Q: The target is the acyl carrier protein of the actinorhodin (Act) minimal polyketide synthase from Streptomyces, and the binder is a nanobody. What surface does it cover?

Target sequence: MAEFGQAELEEIMRQSMGEDEPVDLSAQDTRTFEELGYDSLAVLEVVNRIARTYEVQLPEEELAEVKTPIGLLAFVKERLRAAA

Starting nanobody: QVKLEESGGGLVQAGGSLRLSCAASGSTLSLFSTGWFRQAPGKEREFVADIDSSGDSTYYADSVKGRFTIYRDNYKNTVYLQMNSLKPEDTAVYYCNAFDYSERKNYWGQGTQVTVSS

This is the structural model for those sequences.
């Protein structure tokens, strides 16, 4: 499978919202999904696509405190290492 | 297969700095996502920092952003973690990890102890 990183998350986020514009995150971006215009359904779609694409378990109860895309990046990278 | 050997840990006073090294052998780090994790006594291992296989992108846990820097030297086949402004809560065993996305396989070092005294 392809490597998971910021570019991959940005593309998944763009597709979830049906936007023509790229999602541009800084490496230390503090904006929440809500601040970026992502409602709970859009966030769920992002999470579900990551889980399918990378074959990783992303338990909803552990995601409750993940409010930002950069926080989600870190969480997924952690889960990939735990699953192996 | 890749083998990882950490070094550079030790005892340092709060506010101090250390640089951890993770020397890789048996394969080139350009084939892996490489990172640092840490585990304090009685706690789960937690993510600290990651650098992608190209070396172009770096990622950090919120708790270390602005204080820690991960970087790679391809000629030495080594990943470094520069740790500045160290705090007692940074005390842990630090592990180097290389992750192969194609095989879905983790390679772990043996760890190096970092102790930050107040």
């Amino acid at each position: 499978m392809a490597e998971f990183g910021q570019a991959e998350l940005e593309e998944i986020m763009r597709q979830s919202m049906g936007e023509d514009e790229p999602v541009d995150l800084s490496a230390q971006d503090t904006r929440t999904f809500e601040e970026l215009g992502y409602d709970s359904l859009a966030v769920l779609e992002v999470v579900n696509r990551i889980a399918r694409t990378y074959e990783v378990q992303l338990p909803e109860e552990e995601l409750a405190e993940v409010k930002t895309p950069i926080g989600l990046l870190a969480f997924v990278k952690e889960r990939l290492r735990a699953a192996a | 297969q890749v083998k990882l050997e950490e070094s550079g840990g030790g005892l340092v006073q709060a506010g101090g700095s250390l640089r951890l090294s993770c020397a890789a052998s048996g394969s080139t780090l350009s084939l892996f996502s490489t990172g640092w994790f840490r585990q304090a006594p009685g706690k789960e291992r937690e993510f600290v920092a990651d650098i992608d296989s190209s070396g172009d992108s770096t990622y950090y846990a919120d708790s270390v952003k602005g204080r820690f820097t991960i970087y790679r030297d391809n000629y030495k086949n080594t990943v470094y973690l520069q740790m500045n402004s160290l705090k007692p809560e940074d005390t842990a065993v630090y592990y180097c990890n290389a992750f192969d996305y194609s095989e879905r396989k983790n390679y772990w070092g043996q760890g190096t102890q970092v102790t930050v005294s107040s």

A: It lies along the target's last helix, from Leu73 to Arg81, and reaches the N-terminal residues Met1 to Gln6 and a patch around Tyr54 and Glu55. Both chains are numbered sequentially, with no antibody numbering scheme. All structures and outcomes here are computed, and none is measured.

Q: Each trial is compared with the best design so far, initially the starting nanobody. How does Y101Q affect it?

A: It is predicted to underperform the start. In CDR3, Tyr101 rests against the target's Met1 to Phe4, Tyr54 and Leu80. Glutamine keeps the hydrogen bond to the Phe4 backbone but packs only against Glu3 and Phe4, which suggests that the broad ring fills this partly hydrophobic site better.

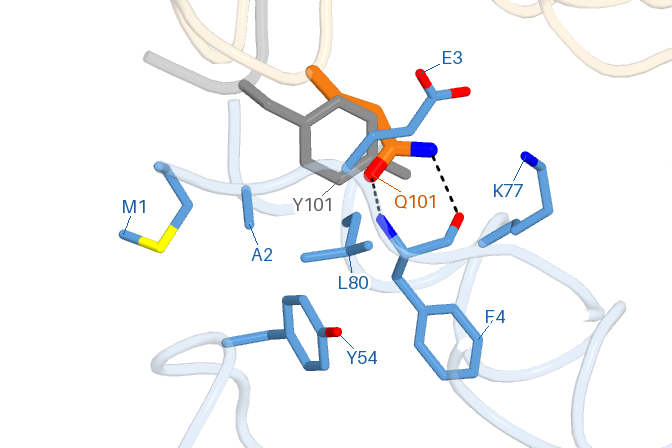
Y101Q, with the old side chain gray, the new one orange and target residues including Glu3, Phe4 and Leu80 blue. The close-ups each come from a single predicted structure, whose polar contacts are dashed; the text goes by what most predictions agree on, which may be fewer bonds.

Q: Is binding preserved, improved or reduced following F99D?

A: Greatly reduced, by prediction, with no reliable docking arrangement. Phe99 in CDR3 packs against the target's Met1, Leu80 and Arg81. Aspartate could in principle pair with the arginine, but it probably cannot replace the ring's nonpolar surface.

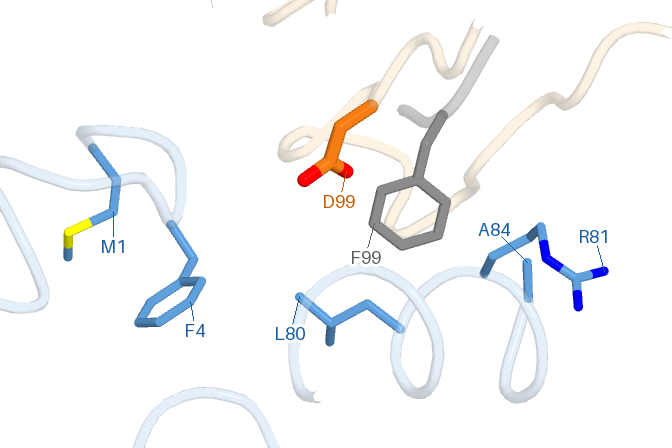
F99D beside the target's Met1, Leu80 and Arg81.

Q: Gain, loss or no change from R104Y?

A: A large predicted loss. Arg104 in CDR3 lies against the target's Met1 and Glu55 and hydrogen bonds to the backbone of Tyr54 and Glu55. The variant has no dependable pose, so the cause is uncertain, though a rigid ring may fit poorly where a flexible chain lay.

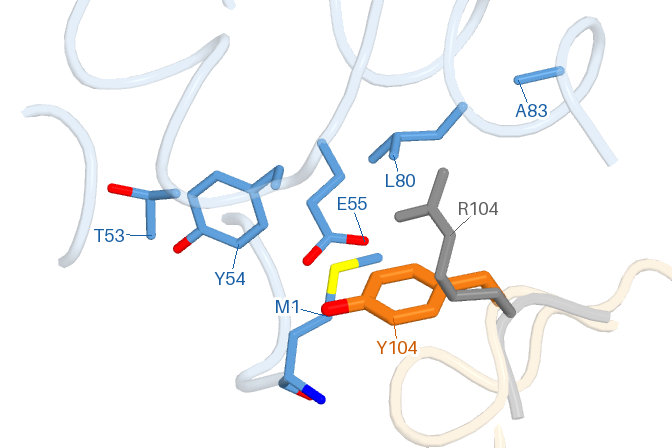
R104Y laid onto the earlier design's pose, near the target's Met1, Tyr54 and Glu55.

Q: How does G35D compare with the best design so far?

A: It is expected to do worse. Gly35 in CDR1 only grazes the target's Arg81, whereas aspartate forms a salt bridge with it. However, the binder's Asp50 loses its own bridge to Arg81, Ser33 loses its backbone hydrogen bond there, and Phe99 leaves the target's Met1. The new pair seems to displace existing interactions.

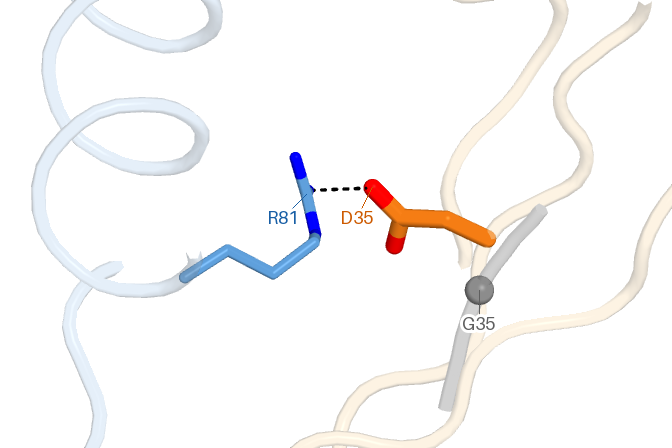
G35D next to the target's Arg81.

Q: What happens to binding with S33Y?

A: It is predicted to fall sharply, and the complex cannot be placed with confidence. Ser33 in CDR1 hydrogen bonds to the target's Arg81 through both backbone and side chain. A bulky aromatic ring may crowd this polar spot.

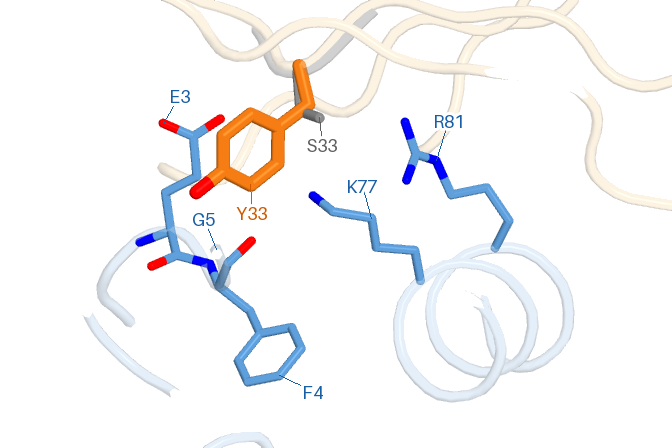
S33Y overlaid on the earlier design's pose, with the target's Glu3, Lys77 and Arg81.

Q: Gain or loss from T34D/S53N?

A: A large computed loss, with no trustworthy pose. Thr34 in CDR1 hardly meets the target's Arg81, while Ser53 in CDR2 hydrogen bonds to the target's Glu3. Asparagine might disturb that bonding, or aspartate might unsettle CDR1, but the two effects cannot be separated.

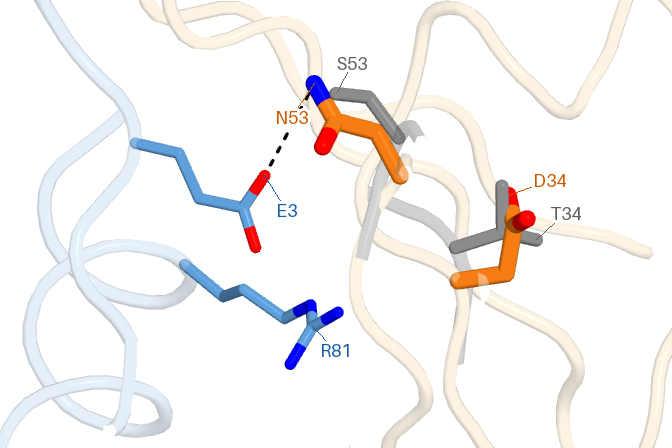
T34D/S53N with the target's Glu3 and Arg81.

Q: How does F99T fare?

A: It probably falls far short of the starting design, again without a settled binding mode. Threonine is uncharged, so the trouble at this position seems to go beyond aspartate's charge. Both replacements remove the large ring that covers the target's Leu80 and Arg81.

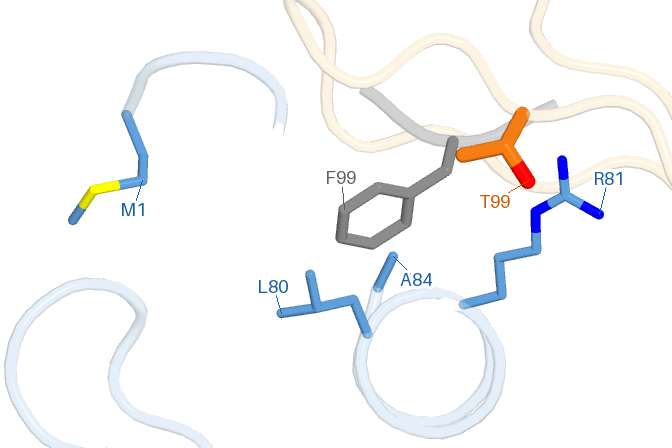
F99T near the target's Met1, Leu80 and Arg81.

Q: Does T34R/Y59K preserve, improve or reduce binding?

A: It greatly reduces predicted binding and leaves the pose uncertain. Tyr59 in CDR2 packs against the target's Leu73 and Lys77 and hydrogen bonds to the Gln6 backbone, while Thr34 sits near the target's Arg81. Both substitutions bring positive charge toward a basic surface, so repulsion is plausible, though neither can be blamed individually.

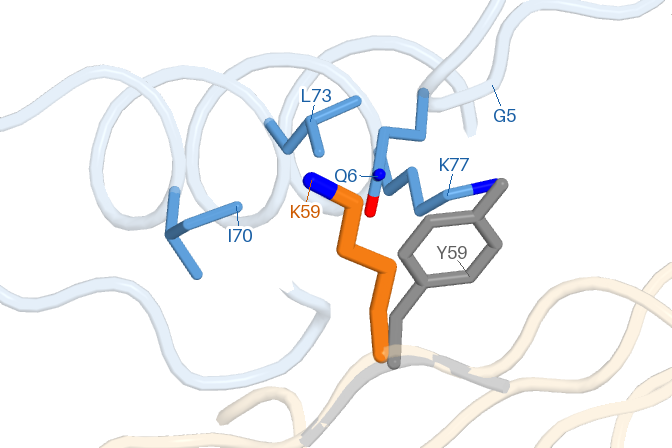
Y59K placed on the earlier design's pose, beside the target's Gln6, Leu73 and Lys77.

Q: Gain, loss or no change from Y59T?

A: A predicted gain, and it becomes the best design so far. Threonine gives up the hydrogen bond to the target's Gln6 but still packs against Leu73 and Lys77. The binder's Phe47 now reaches Lys77, and its Asp62 hydrogen bonds to the target's Thr68, while the Ser33 backbone bond and Phe99's contact with Met1 disappear. A smaller side chain may let the framework settle against the helix.

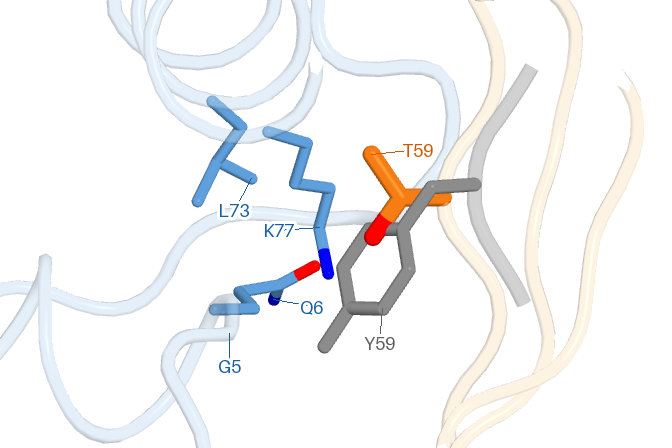
Y59T with the target's Gln6, Leu73 and Lys77.

Q: With Thr59 carried forward, how does S33D/F99E compare?

A: It is predicted to do far worse, with no convincing pose. Ser33 hydrogen bonds to the target's Arg81, and Phe99 packs against Leu80 and Arg81. Losing the ring fits the earlier results at position 99, but the pair says little about aspartate at 33 by itself.

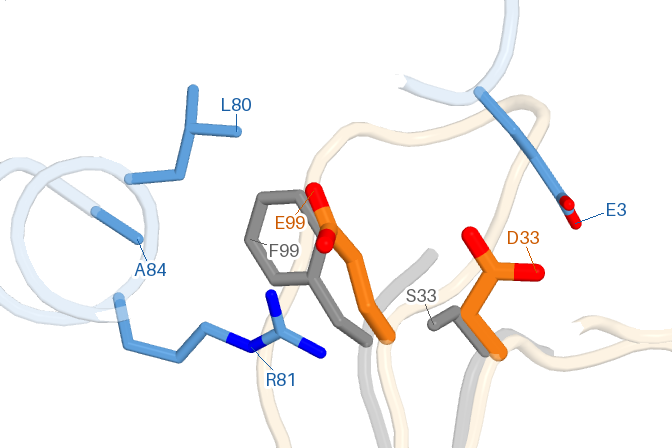
S33D/F99E superposed on the earlier design's pose, near the target's Glu3, Leu80 and Arg81.

Q: What becomes of binding following Y101I?

A: It drops steeply in the prediction. Tyrosine touches the target's Met1 to Phe4 and Leu80, whereas isoleucine reaches only Glu3. The binder's Asn97 and Asn106 gain some packing, but its Trp108 leaves the target's Arg81 and Asp62 loses its hydrogen bond. Hydrophobicity alone seems insufficient without the ring's shape and reach.

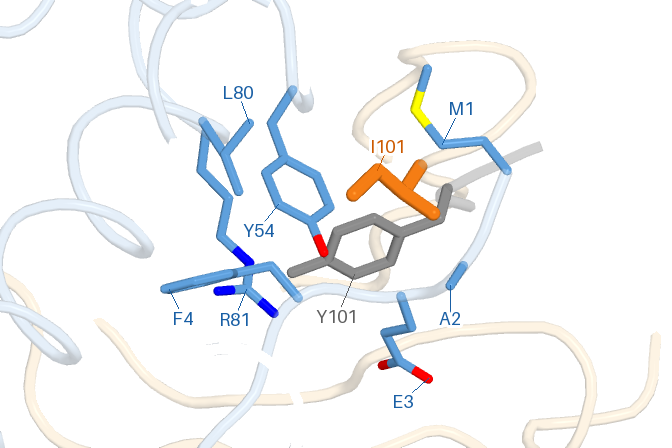
Y101I among the target's Met1, Glu3, Phe4 and Leu80.

Q: Gain or loss from S33E?

A: A computed gain, so Glu33 joins Thr59 in the best design so far. Serine's hydrogen bond to the target's Arg81 gives way to salt bridges with Lys77 and Arg81. Glutamate also comes near the target's like-charged Glu3, but pairing with the basic helix apparently outweighs that repulsion.

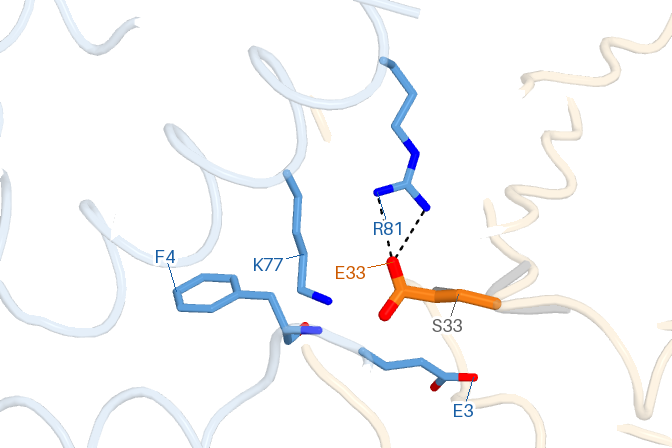
S33E with the target's Glu3, Lys77 and Arg81.

Q: How does F32Y/T59Q affect that design?

A: It probably outperforms it, and both substitutions are carried forward. Position 32 in CDR1 makes no stable target contact with either ring. Gln59 keeps the packing against the target's Leu73 and trades Lys77 for Gly5, while the binder's Tyr101 loses touch with Ala2. These shifts do not clearly explain the gain, and neither substitution can take sole credit.

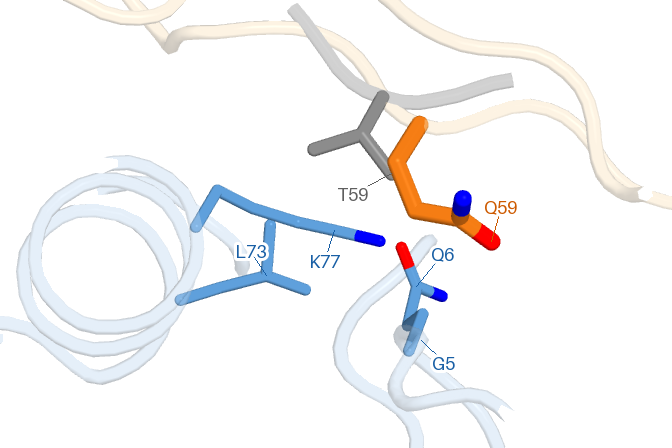
T59Q beside the target's Gly5, Leu73 and Lys77.

Q: Is binding preserved, improved or reduced with S53G/Y101G?

A: Heavily reduced in the model, which finds no reliable pose. The pair removes the Ser53 hydroxyl that bonds to the target's Glu3 and the Tyr101 ring that lies against Met1, Glu3, Phe4 and Leu80. Together they probably loosen the hold on the N-terminus, and the glycines may also make both loops floppier.

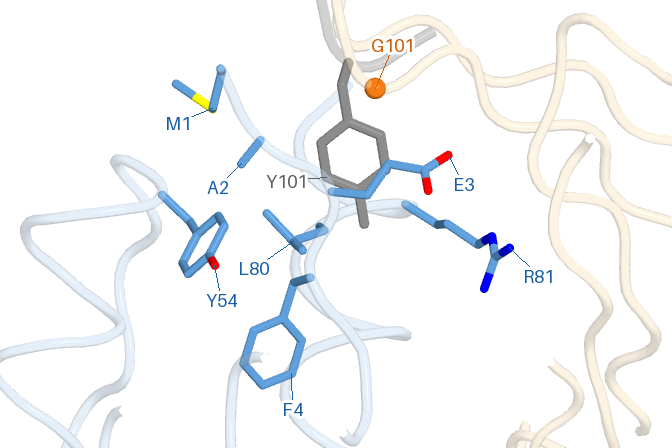
Y101G with the target's Met1, Glu3, Phe4 and Leu80.

Q: Gain, loss or no change from Q59Y?

A: A large predicted loss. The restored tyrosine packs against the target's Gly5, Gln6 and Lys77 and regains the Gln6 backbone hydrogen bond, but loses glutamine's contact with Leu73. The contacts alone do not account for so large a drop. Still, this agrees with Y59T in suggesting that the ring is a poor fit here.

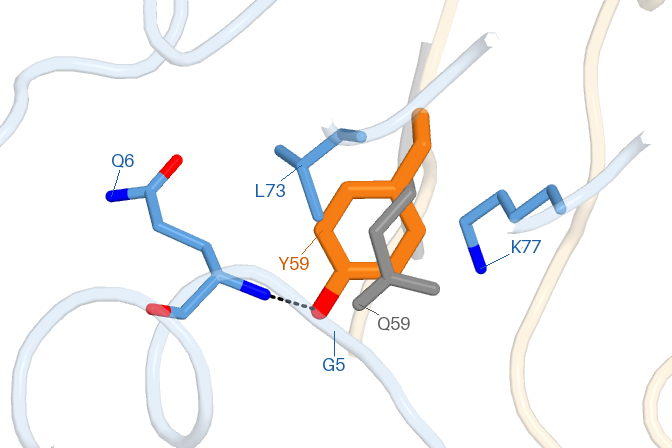
Q59Y near the target's Gly5, Gln6, Leu73 and Lys77.

Q: How does N97D/Y101S compare with the best design so far?

A: It is expected to underperform. In CDR3, Asp97 turns a hydrogen bond with the target's Arg81 into a salt bridge, but the binder's Glu33 and Asn106 lose their bonds to that residue. Ser101 hydrogen bonds to the target's Met1 backbone and gives up tyrosine's packing. Competition for Arg81 and loss of the ring may both contribute.

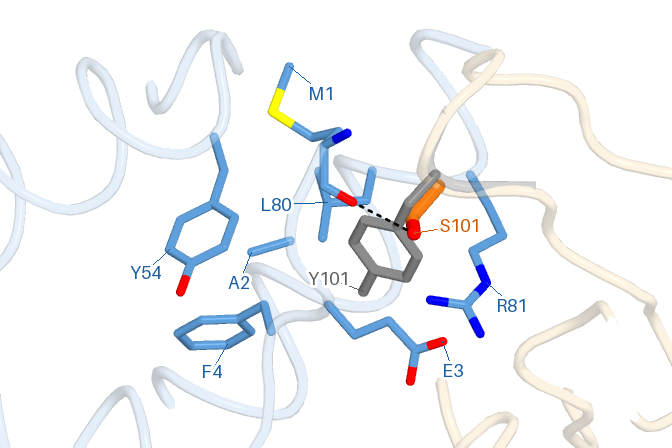
Y101S with the target's Met1, Phe4, Leu80 and Arg81.

Q: Does R104L preserve, improve or reduce binding?

A: Predicted binding is roughly preserved, and Arg104 stays. Leucine keeps the packing against the target's Met1 but loses the Glu55 contact and the backbone hydrogen bonds to Tyr54 and Glu55. Those bonds and the positive charge therefore look dispensable, which points to the ring's shape or bulk as the problem in R104Y.

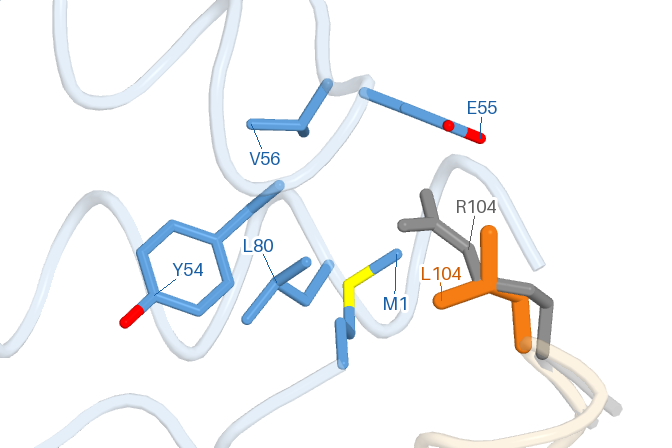
R104L beside the target's Met1, Tyr54 and Glu55.

Q: Which design is best overall?

A: The one carrying F32Y/S33E/Y59Q relative to the start. It is predicted to bind far better than the starting nanobody, with a confidently modelled interface.

Final sequence: QVKLEESGGGLVQAGGSLRLSCAASGSTLSLYETGWFRQAPGKEREFVADIDSSGDSTQYADSVKGRFTIYRDNYKNTVYLQMNSLKPEDTAVYYCNAFDYSERKNYWGQGTQVTVSS

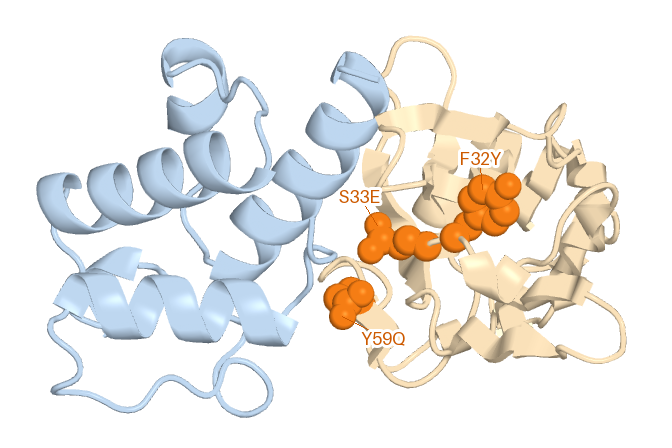
The whole final complex, with the target pale blue, the binder pale orange and the side chains changed by F32Y/S33E/Y59Q as orange spheres.

Q: What does this target want from a binder?

A: The predictions favor acidic partners for the target's Lys77 and Arg81, supplied by the binder's Glu33 and Asp50. They also favor aromatic rings in CDR3, with Phe99 on the target's Leu80 and Arg81, and Tyr101 spanning the N-terminus and Leu80. In the final model, the binder's Ser53 hydrogen bonds to the target's Glu3, and framework residues Phe37, Arg45, Phe47 and Trp108 line the helix, though none of these is varied alone.

At binder position 59, threonine or glutamine against the target's Leu73 is preferred to tyrosine, while position 104 accepts arginine or leucine. The predictions argue against tyrosine at 33 or 104, against giving up the rings at 99 and 101, and against adding an acid, as at 35, whose bridge to the target's Arg81 comes at the expense of existing bonds.